Designing a minibinder against XerC

The surface this binder covers is made of several helices and the loops beside them, with hydrophobic side chains set among arginines and histidines. It belongs to the tyrosine recombinase XerC from Mobiluncus.

Target sequence: MCPELLNPQPYLDYLVVERGASPHTVAAYTRDLRRYITFLIANGVNSLDEVTLPLLESFARALEAGFGDYAAVAPSSARRAIASVRSWHRYAYETGAVRANPTKGIAPAKVGAHLPTVLTVEEVQTLLEAASAPGDDNALRDRALLEFLYATGARISEAVNLAVDDINLDEEIPLVRLFGKGRKERLSMLGHLAKDALEAYLVRVRPRLAEKGRSQGRVFLNTLGRPLSRQSAWAIIQAAAQRAQITVPVGPHTLRHCFATHLLQGGADVRAVQELLGHASVTTTQIYTKVSNDMLREVYASAHPRARW

The starting binder has 67 residues, forming three helices and a tail: MSDLEAAKEYIRSKVEEKLAEGLDMDEITEAFFEELEKVPSEEEAKLLQLAFIDVYFEVEGDDDDWD

Structure prediction before any mutation:
């Protein structure tokens, strides 16, 4: 039972309703705040108003060391946890639920340096060709998957959850509906090269796979006709990278990062790119009424490397 | 240090400041849009956008917590 003065639900509702936060962000914050609340209760705190800077510093150390039944967390998870705590305290202070915001005294978490994961347009082309190099039915699926990821900037989880009903390939630059958990959706786009690769898989391979098992209406299927798993999709990307002899580490975000960078390099502005990545900001309804789907399609067609040739 | 790496250091510092203020990445992105409107050079604005996207992915991490 959570004390009323430690209830994060008004803040979590604010993130969804007022900020349009993605389901991924809300789930991550919910998990992080549960851990924080457990820590506060274990330290005799029953209200956010009782939290002091020394207690917050103690929580940061407890994340690194583990506490109670919670294991130590990786540095990136610790940064996210501290960020969610700062955001909740700021919300509570600004809405008048608490009298002070002690998180302003925490030293800023350093943003970690990740290995460069942005490939050139030419390296992406080589990666896509490496996915199709085996020349078998799996190669058609694998090419379609990688073309899809690069064309849309989708997360791997969004790609493996893609339903046949959420695509319509009848247009030159089709719209694709992508979903996180719950009802949050966004539209993205396929250039003609990604459309062609997807059509080849959907026409020549998927029907035979779907006959074997329970596809659940998913686009990408494994060899047993079931939905492709995230782990298998990730393994497909790694195998293609190895065949392409890409020496930098390729991570699960690499094609999504390339999508964003290459759109910017092609002339898209960062606001359009962020919308296509699925990161909603402040009151997106008013911002979206100034940018139509036709305008986004036009920016995409002029800027995305795989939409122009 | 390249111009892009210098821009990334600048953006990383600003993102760290805003994270310390309790802003989430959506709020930081909107603040970045407002600052970008003040940059008169198209070349500098493009450099800052590329830098921002790189830093954005440095902060996001992986999505293995989604499930």
């Amino acid at each position: 039972m959570c004390p009323e003065l430690l209830n994060p639900q008004p803040y979590l509702d604010y993130l969804v309703v007022e900020r349009g936060a993605s389901p991924h962000t809300v789930a991550a914050y919910t998990r992080d705040l549960r851990r924080y609340i457990t820590f506060l209760i274990a330290n005799g705190v029953n209200s956010l108003d009782e939290v002091t800077l020394p207690l917050l510093e103690s929580f940061a150390r407890a994340l690194e060391a583990g506490f109670g039944d919670y294991a130590a967390v990786a540095p990136s998870s610790a940064r996210r946890a501290i960020a969610s705590v700062r955001s909740w305290h700021r919300y509570a202070y600004e809405t008048g639920a608490v009298r002070a915001n002690p998180t302003k005294g925490i030293a800023p978490a350093k943003v970690g340096a990740h290995l460069p994961t942005v490939l050139t347009v030419e390296e992406v082309q080589t990666l896509l060709e490496a996915a199709s190099a085996p020349g078998d039915d799996n190669a058609l699926r694998d090419r379609a998957l990688l073309e899809f990821l690069y064309a849309t900037g989708a997360r791997i989880s969004e790609a493996v959850n893609l339903a046949v009903d959420d695509i319509n390939l009848d247009e030159e630059i089709p719209l694709v509906r992508l979903f996180g958990k719950g009802r949050k959706e966004r539209l993205s786009m396929l250039g003609h090269l990604a459309k062609d690769a997807l059509e080849a898989y959907l026409v020549r391979v998927r029907p035979r796979l779907a006959e074997k098992g329970r596809s659940q209406g998913r686009v990408f299927l494994n060899t047993l006709g079931r939905p492709l798993s995230r782990q298998s999709a990730w393994a497909i990307i790694q195998a293609a990278a190895q065949r392409a002899q890409i020496t930098v580490p390729v991570g699960p975000h690499t094609l999504r990062h390339c999508f964003a960078t290459h759109l910017l390099q092609g002339g898209a502005d960062v606001r359009a790119v962020q919308e296509l990545l699925g990161h909603a900001s402040v009151t997106t309804t008013q911002i979206y009424t100034k940018v139509s789907n036709d305008m986004l399609r036009e920016v995409y067609a002029s800027a995305h490397p795989r939409a122009r040739w | 240090m390249s111009d892009l790496e210098a821009a990334k250091e600048y953006i990383r510092s600003k993102v760290e400041e805003k994270l310390a203020e309790g802003l989430d990445m959506d709020e930081i992105t909107e603040a970045f849009f407002e600052e970008l409107e003040k940059v008169p050079s198209e070349e500098e604005a493009k450099l800052l956008q590329l830098a921002f996207i790189d830093v954005y992915f440095e902060v996001e991490g992986d999505d293995d917590d989604w499930d």

All structures here are computer models of the two proteins together, and every binding outcome is predicted from them rather than measured. Each variant makes one swap in the binder and is compared with the reference, the best design up to that point.

What happens when Asp65, in the binder's tail, is changed to Met? Computed binding goes up, and this variant becomes the reference. The aspartate has no lasting contact, whereas methionine lies against the target's Ile156, Arg230, Trp234 and Pro252. The binder's Phe57, Asp62 and Asp64 also gain contacts, suggesting that a flexible hydrophobic side chain anchors the tail on this largely nonpolar patch.

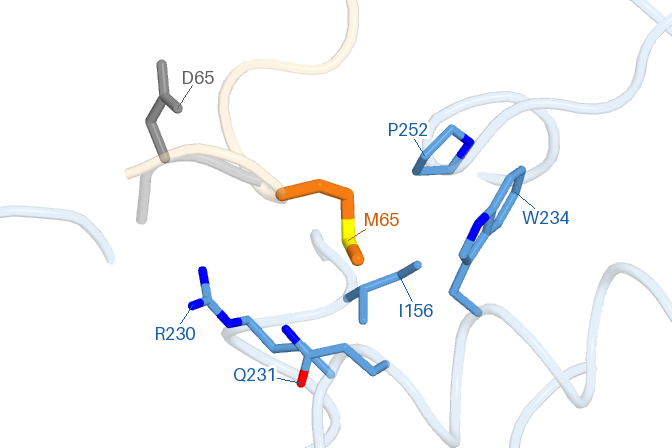
Asp65 to Met near the target's Ile156, Arg230, Trp234 and Pro252, with the old side chain gray, the new one orange and target residues blue. These views use one predicted model apiece and draw its polar contacts as dashes; a bond that most other predictions lack is treated as absent in the text.

How does Ile53 to Leu, in the third helix, fare? It is expected to reduce affinity sharply. Both side chains touch the target's Ala260 and Leu264, though elsewhere the binder's Glu30 loses the target's Ser281. The contacts hardly explain so large a drop; perhaps the site needs isoleucine's particular branching.

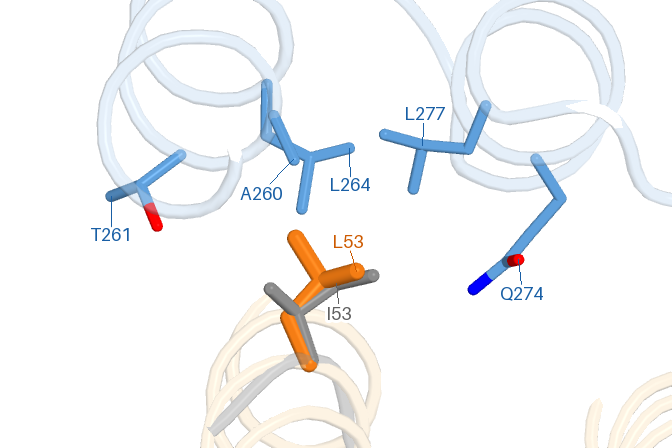
Ile53 to Leu beside the target's Ala260, Leu264 and Leu277.

What about Asp64 to Val, in the tail? The variant is less likely to bind, by the model. Aspartate hydrogen-bonds to the target's Ser157 and the backbone of Ile156 and Ser157, while its own backbone bonds to Arg230. Valine holds no steady contact, and the binder's Met65 loses Arg230, so this spot appears to suit a hydrogen-bond acceptor.

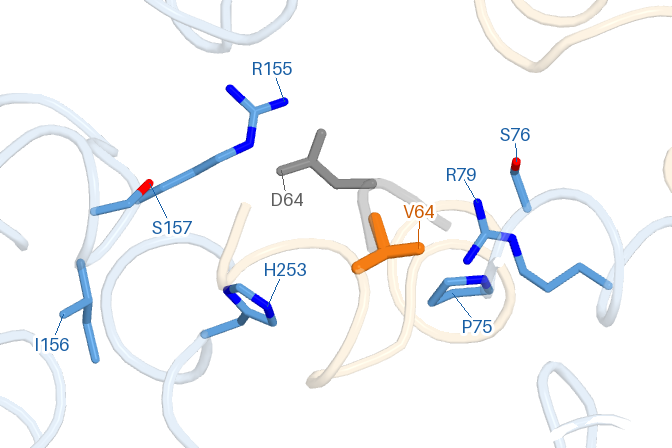
Asp64 to Val near the target's Arg155, Ile156 and Ser157.

What does Ile53 to Tyr do? It is predicted to be strongly deleterious. Isoleucine nestles against the target's Ala260 and Leu264, but with tyrosine the model cannot place the binder reliably. Together with the leucine result, this suggests a site that is particular about shape.

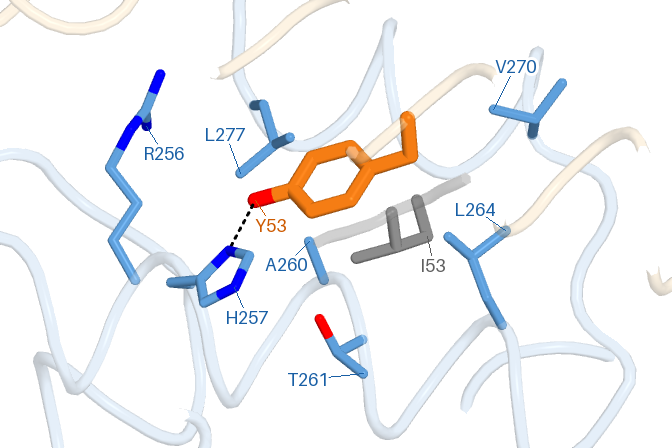
Ile53 to Tyr among the target's Ala260, Leu264 and Val270.

What follows from Glu16 to Arg, in the first helix? Computed binding stays about level. Glutamate touches the target's Val111 and hydrogen-bonds to its backbone, while arginine meets Pro108 instead. One contact may compensate for the other, or neither may matter much.

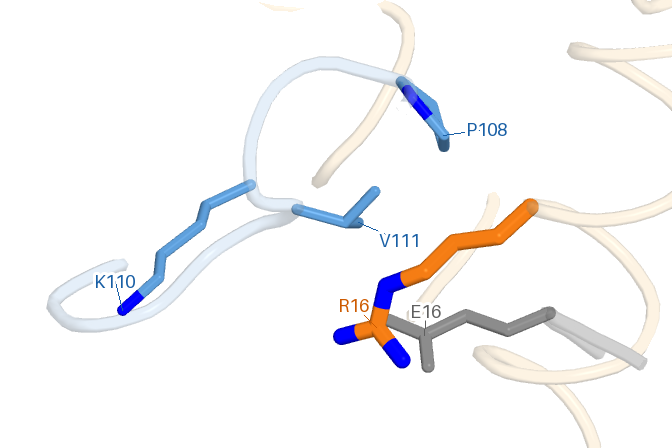
Glu16 to Arg near the target's Pro108 and Val111.

And Phe52 to Tyr, in the third helix? The swap is predicted to be neutral. Either ring only grazes the target's Gln274, and the added hydroxyl finds no target partner.

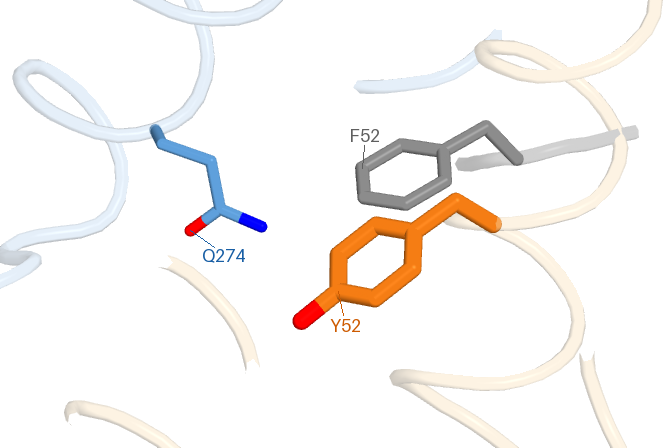
Phe52 to Tyr beside the target's Gln274.

How does Thr29 to Val, in the second helix, turn out? It is expected to reduce affinity. Threonine touches the target's Gln274 and His279, and valine keeps only Gln274. The binder's Glu30 also loses Ser281, although its Tyr56 gains hydrogen bonds to Arg256 and His279. Since valine is close to threonine in shape, the hydroxyl probably suits these polar surroundings better than a methyl.

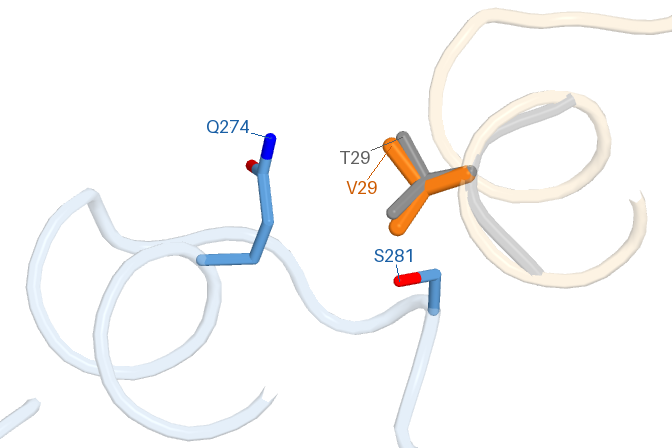
Thr29 to Val near the target's Gln274 and Ser281.

What is the effect of Asp62 to Thr, in the tail? Predicted affinity is essentially unchanged. Both residues rest against the target's Pro252, a contact that needs no charge. The binder's Asp64 loses its hydrogen bonds to Ile156 and Ser157 at no evident cost, so those bonds alone may not explain why valine fares worse at position 64.

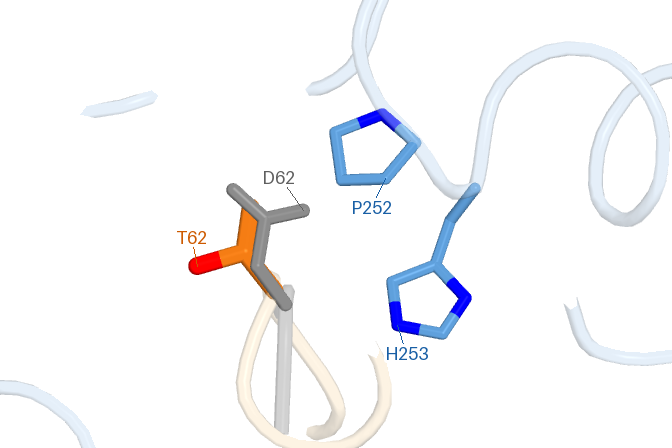
Asp62 to Thr beside the target's Pro252 and His253.

Where does Phe33 to Thr, in the second helix, lead? Computed binding goes down. The ring spans the target's Val270, Arg271, Gln274 and His279, whereas threonine reaches only Arg271. The binder's Phe32 picks up Val270, but that apparently cannot replace the broad aromatic cover.

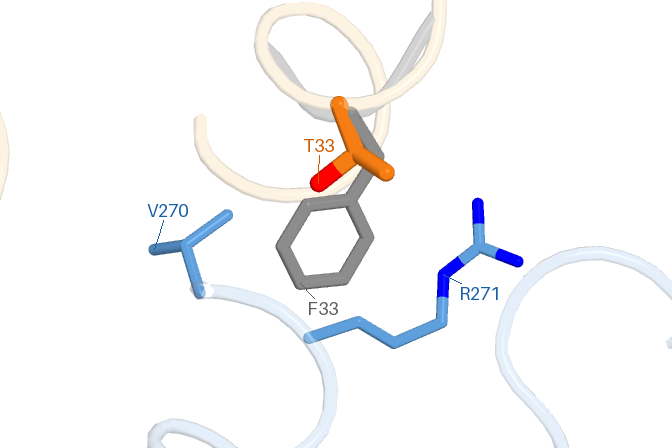
Phe33 to Thr near the target's Val270 and Arg271.

What comes of Asp26 to Pro, early in the second helix? By the model, the variant is less likely to bind. Aspartate hydrogen-bonds to the target's His279, which proline merely brushes. The binder's Thr29 also loses His279 and its Glu30 loses Ser281, suggesting that the aspartate helps hold this helix against the target loop.

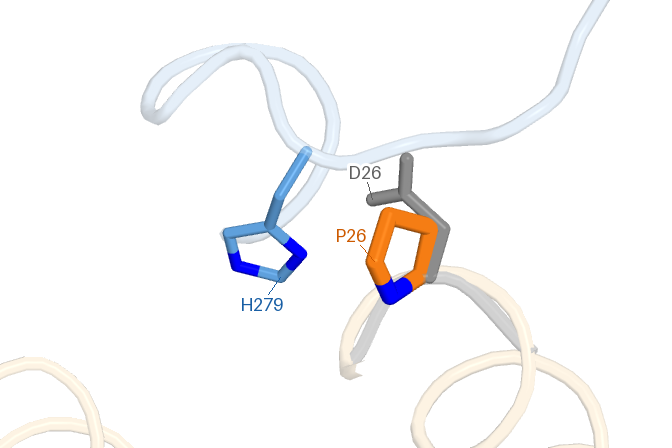
Asp26 to Pro beside the target's His279.

How does Phe57 to Gln, in the third helix, compare? Computed binding falls steeply. Phenylalanine sits among the target's His253, Arg256, His257 and Leu277, while the glutamine variant has no dependable modeled position. A flexible polar amide is probably a poor substitute for a flat nonpolar ring here.

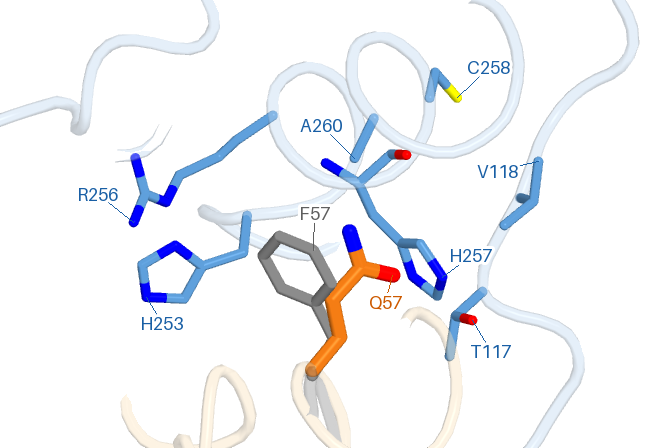
Phe57 to Gln among the target's His253, Arg256 and His257.

What happens with Ala20 to Glu, in the first helix? The swap is expected to enhance affinity, and it joins Met65 in the reference. Alanine just skims the target's Pro108, and glutamate lightly touches Ala83 and Arg86 as well. Elsewhere, the binder's Asp26 gains a hydrogen bond to the backbone of Ala280, and its Asp63 gains one to Ser76. Attraction to Arg86 may help, but no salt bridge appears, so the cause is uncertain.

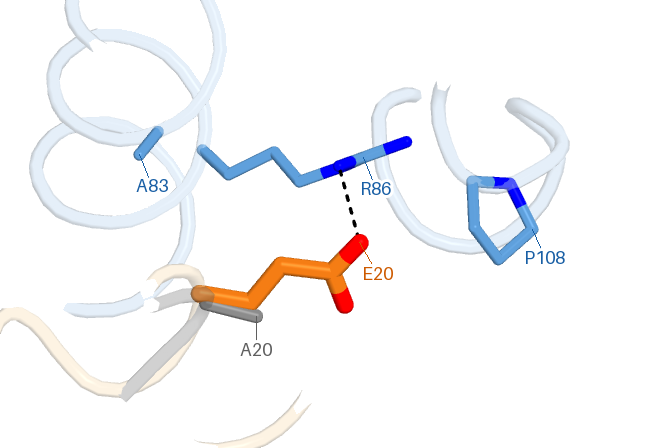
Ala20 to Glu near the target's Ala83, Arg86 and Pro108.

What about Leu50 to Glu, in the third helix? This variant is far less likely to bind, by the model. Leucine lies against the target's Leu264, and glutamate trades that for a hydrogen bond to Gln265. The new bond seems poor payment for losing hydrophobic contact and bringing a charge to this patch.

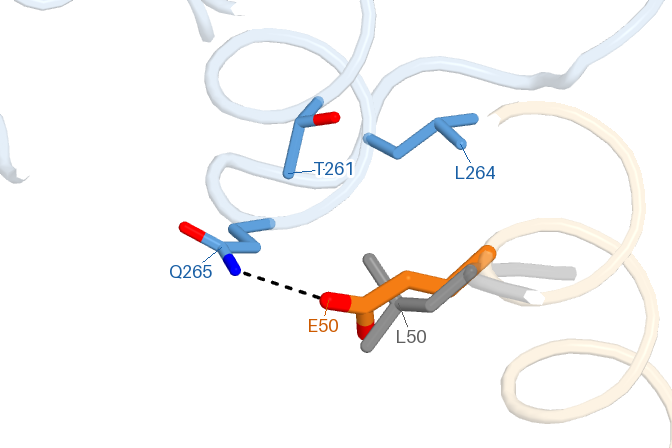
Leu50 to Glu near the target's Leu264 and Gln265.

What does Phe57 to Tyr bring? A large loss of affinity is predicted. Phenylalanine's contacts with the target's His253, Arg256, His257 and Leu277 give way to a complex the model cannot settle on. Tyrosine adds only a hydroxyl, so, as glutamine also suggests, the pocket may not accommodate a polar tip.

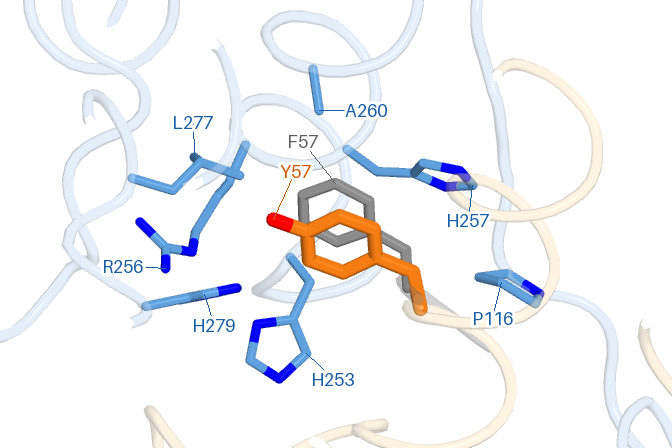
Phe57 to Tyr among the target's His253, Arg256, His257 and Leu277.

How does Gly61 to Glu, where the tail begins, fare? It is predicted to be deleterious. Glycine has no persistent contact, whereas glutamate reaches the target's Arg80. However, the binder's Arg12 loses Val111 and its Asp26 loses Ala280. Glycine's backbone freedom may let the tail settle without disturbing the helices.

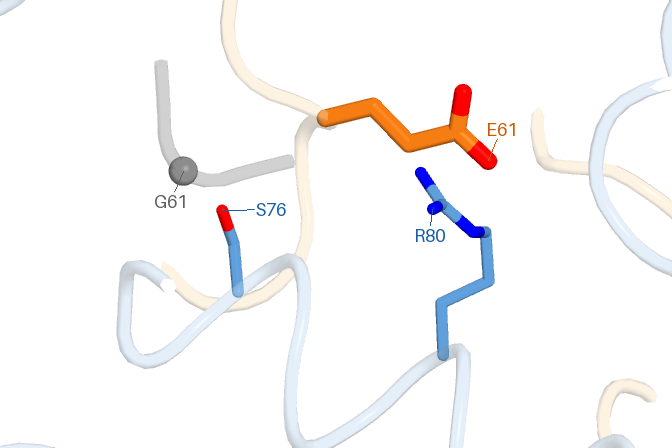
Gly61 to Glu near the target's Ser76 and Arg80.

What results from Gln49 to Met, in the third helix? Computed binding drops sharply. Both residues touch the target's Leu264 and Val270, but only glutamine hydrogen-bonds to the Val270 backbone. The binder's Asp26 also loses its bond to Ala280, and its Glu30 loses His279. The amide probably fixes the binder's position in a way that hydrophobic contact alone cannot.

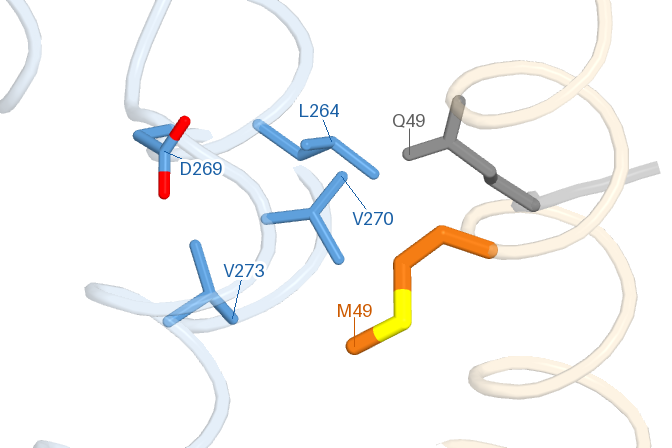
Gln49 to Met beside the target's Leu264 and Val270.

The best design overall carries Asp65 to Met and Ala20 to Glu. Its modeled interface is confident, and it is predicted to bind far better than the starting design: MSDLEAAKEYIRSKVEEKLEEGLDMDEITEAFFEELEKVPSEEEAKLLQLAFIDVYFEVEGDDDMWD

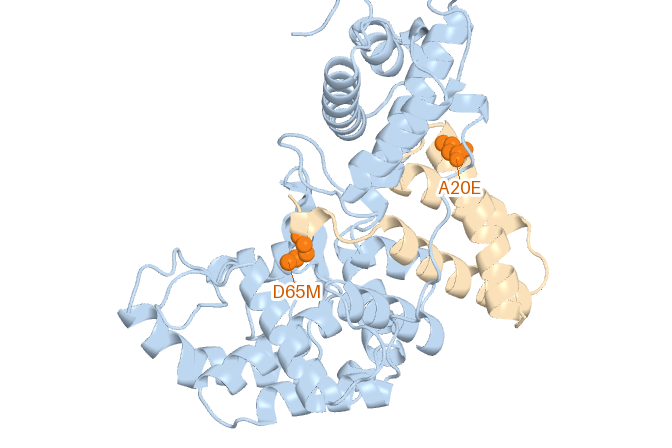
The final complex, with the target pale blue, the binder pale orange and the side chains of Glu20 and Met65 as orange spheres.

Against this target, the predictions favor a closely fitted core on the binder's third helix. That means isoleucine at 53 and leucine at 50 against the target's Leu264, phenylalanine at 57 between His253, Arg256, His257 and Leu277, and glutamine at 49 bonding to the Val270 backbone. On the second helix, they favor a broad ring at 33 and polar Asp26 and Thr29 beside the target's His279. The tail does best with flexible Gly61, an acceptor such as Asp64, and hydrophobic Met65 by the target's Trp234, while the first helix benefits from glutamate at 20. Binder positions 16, 52 and 62 tolerate the swaps tried. The predictions argue against adding polar groups to the hydrophobic core, reshaping it even subtly, shrinking Phe33, or putting nonpolar residues at 26, 29, 49 or 64.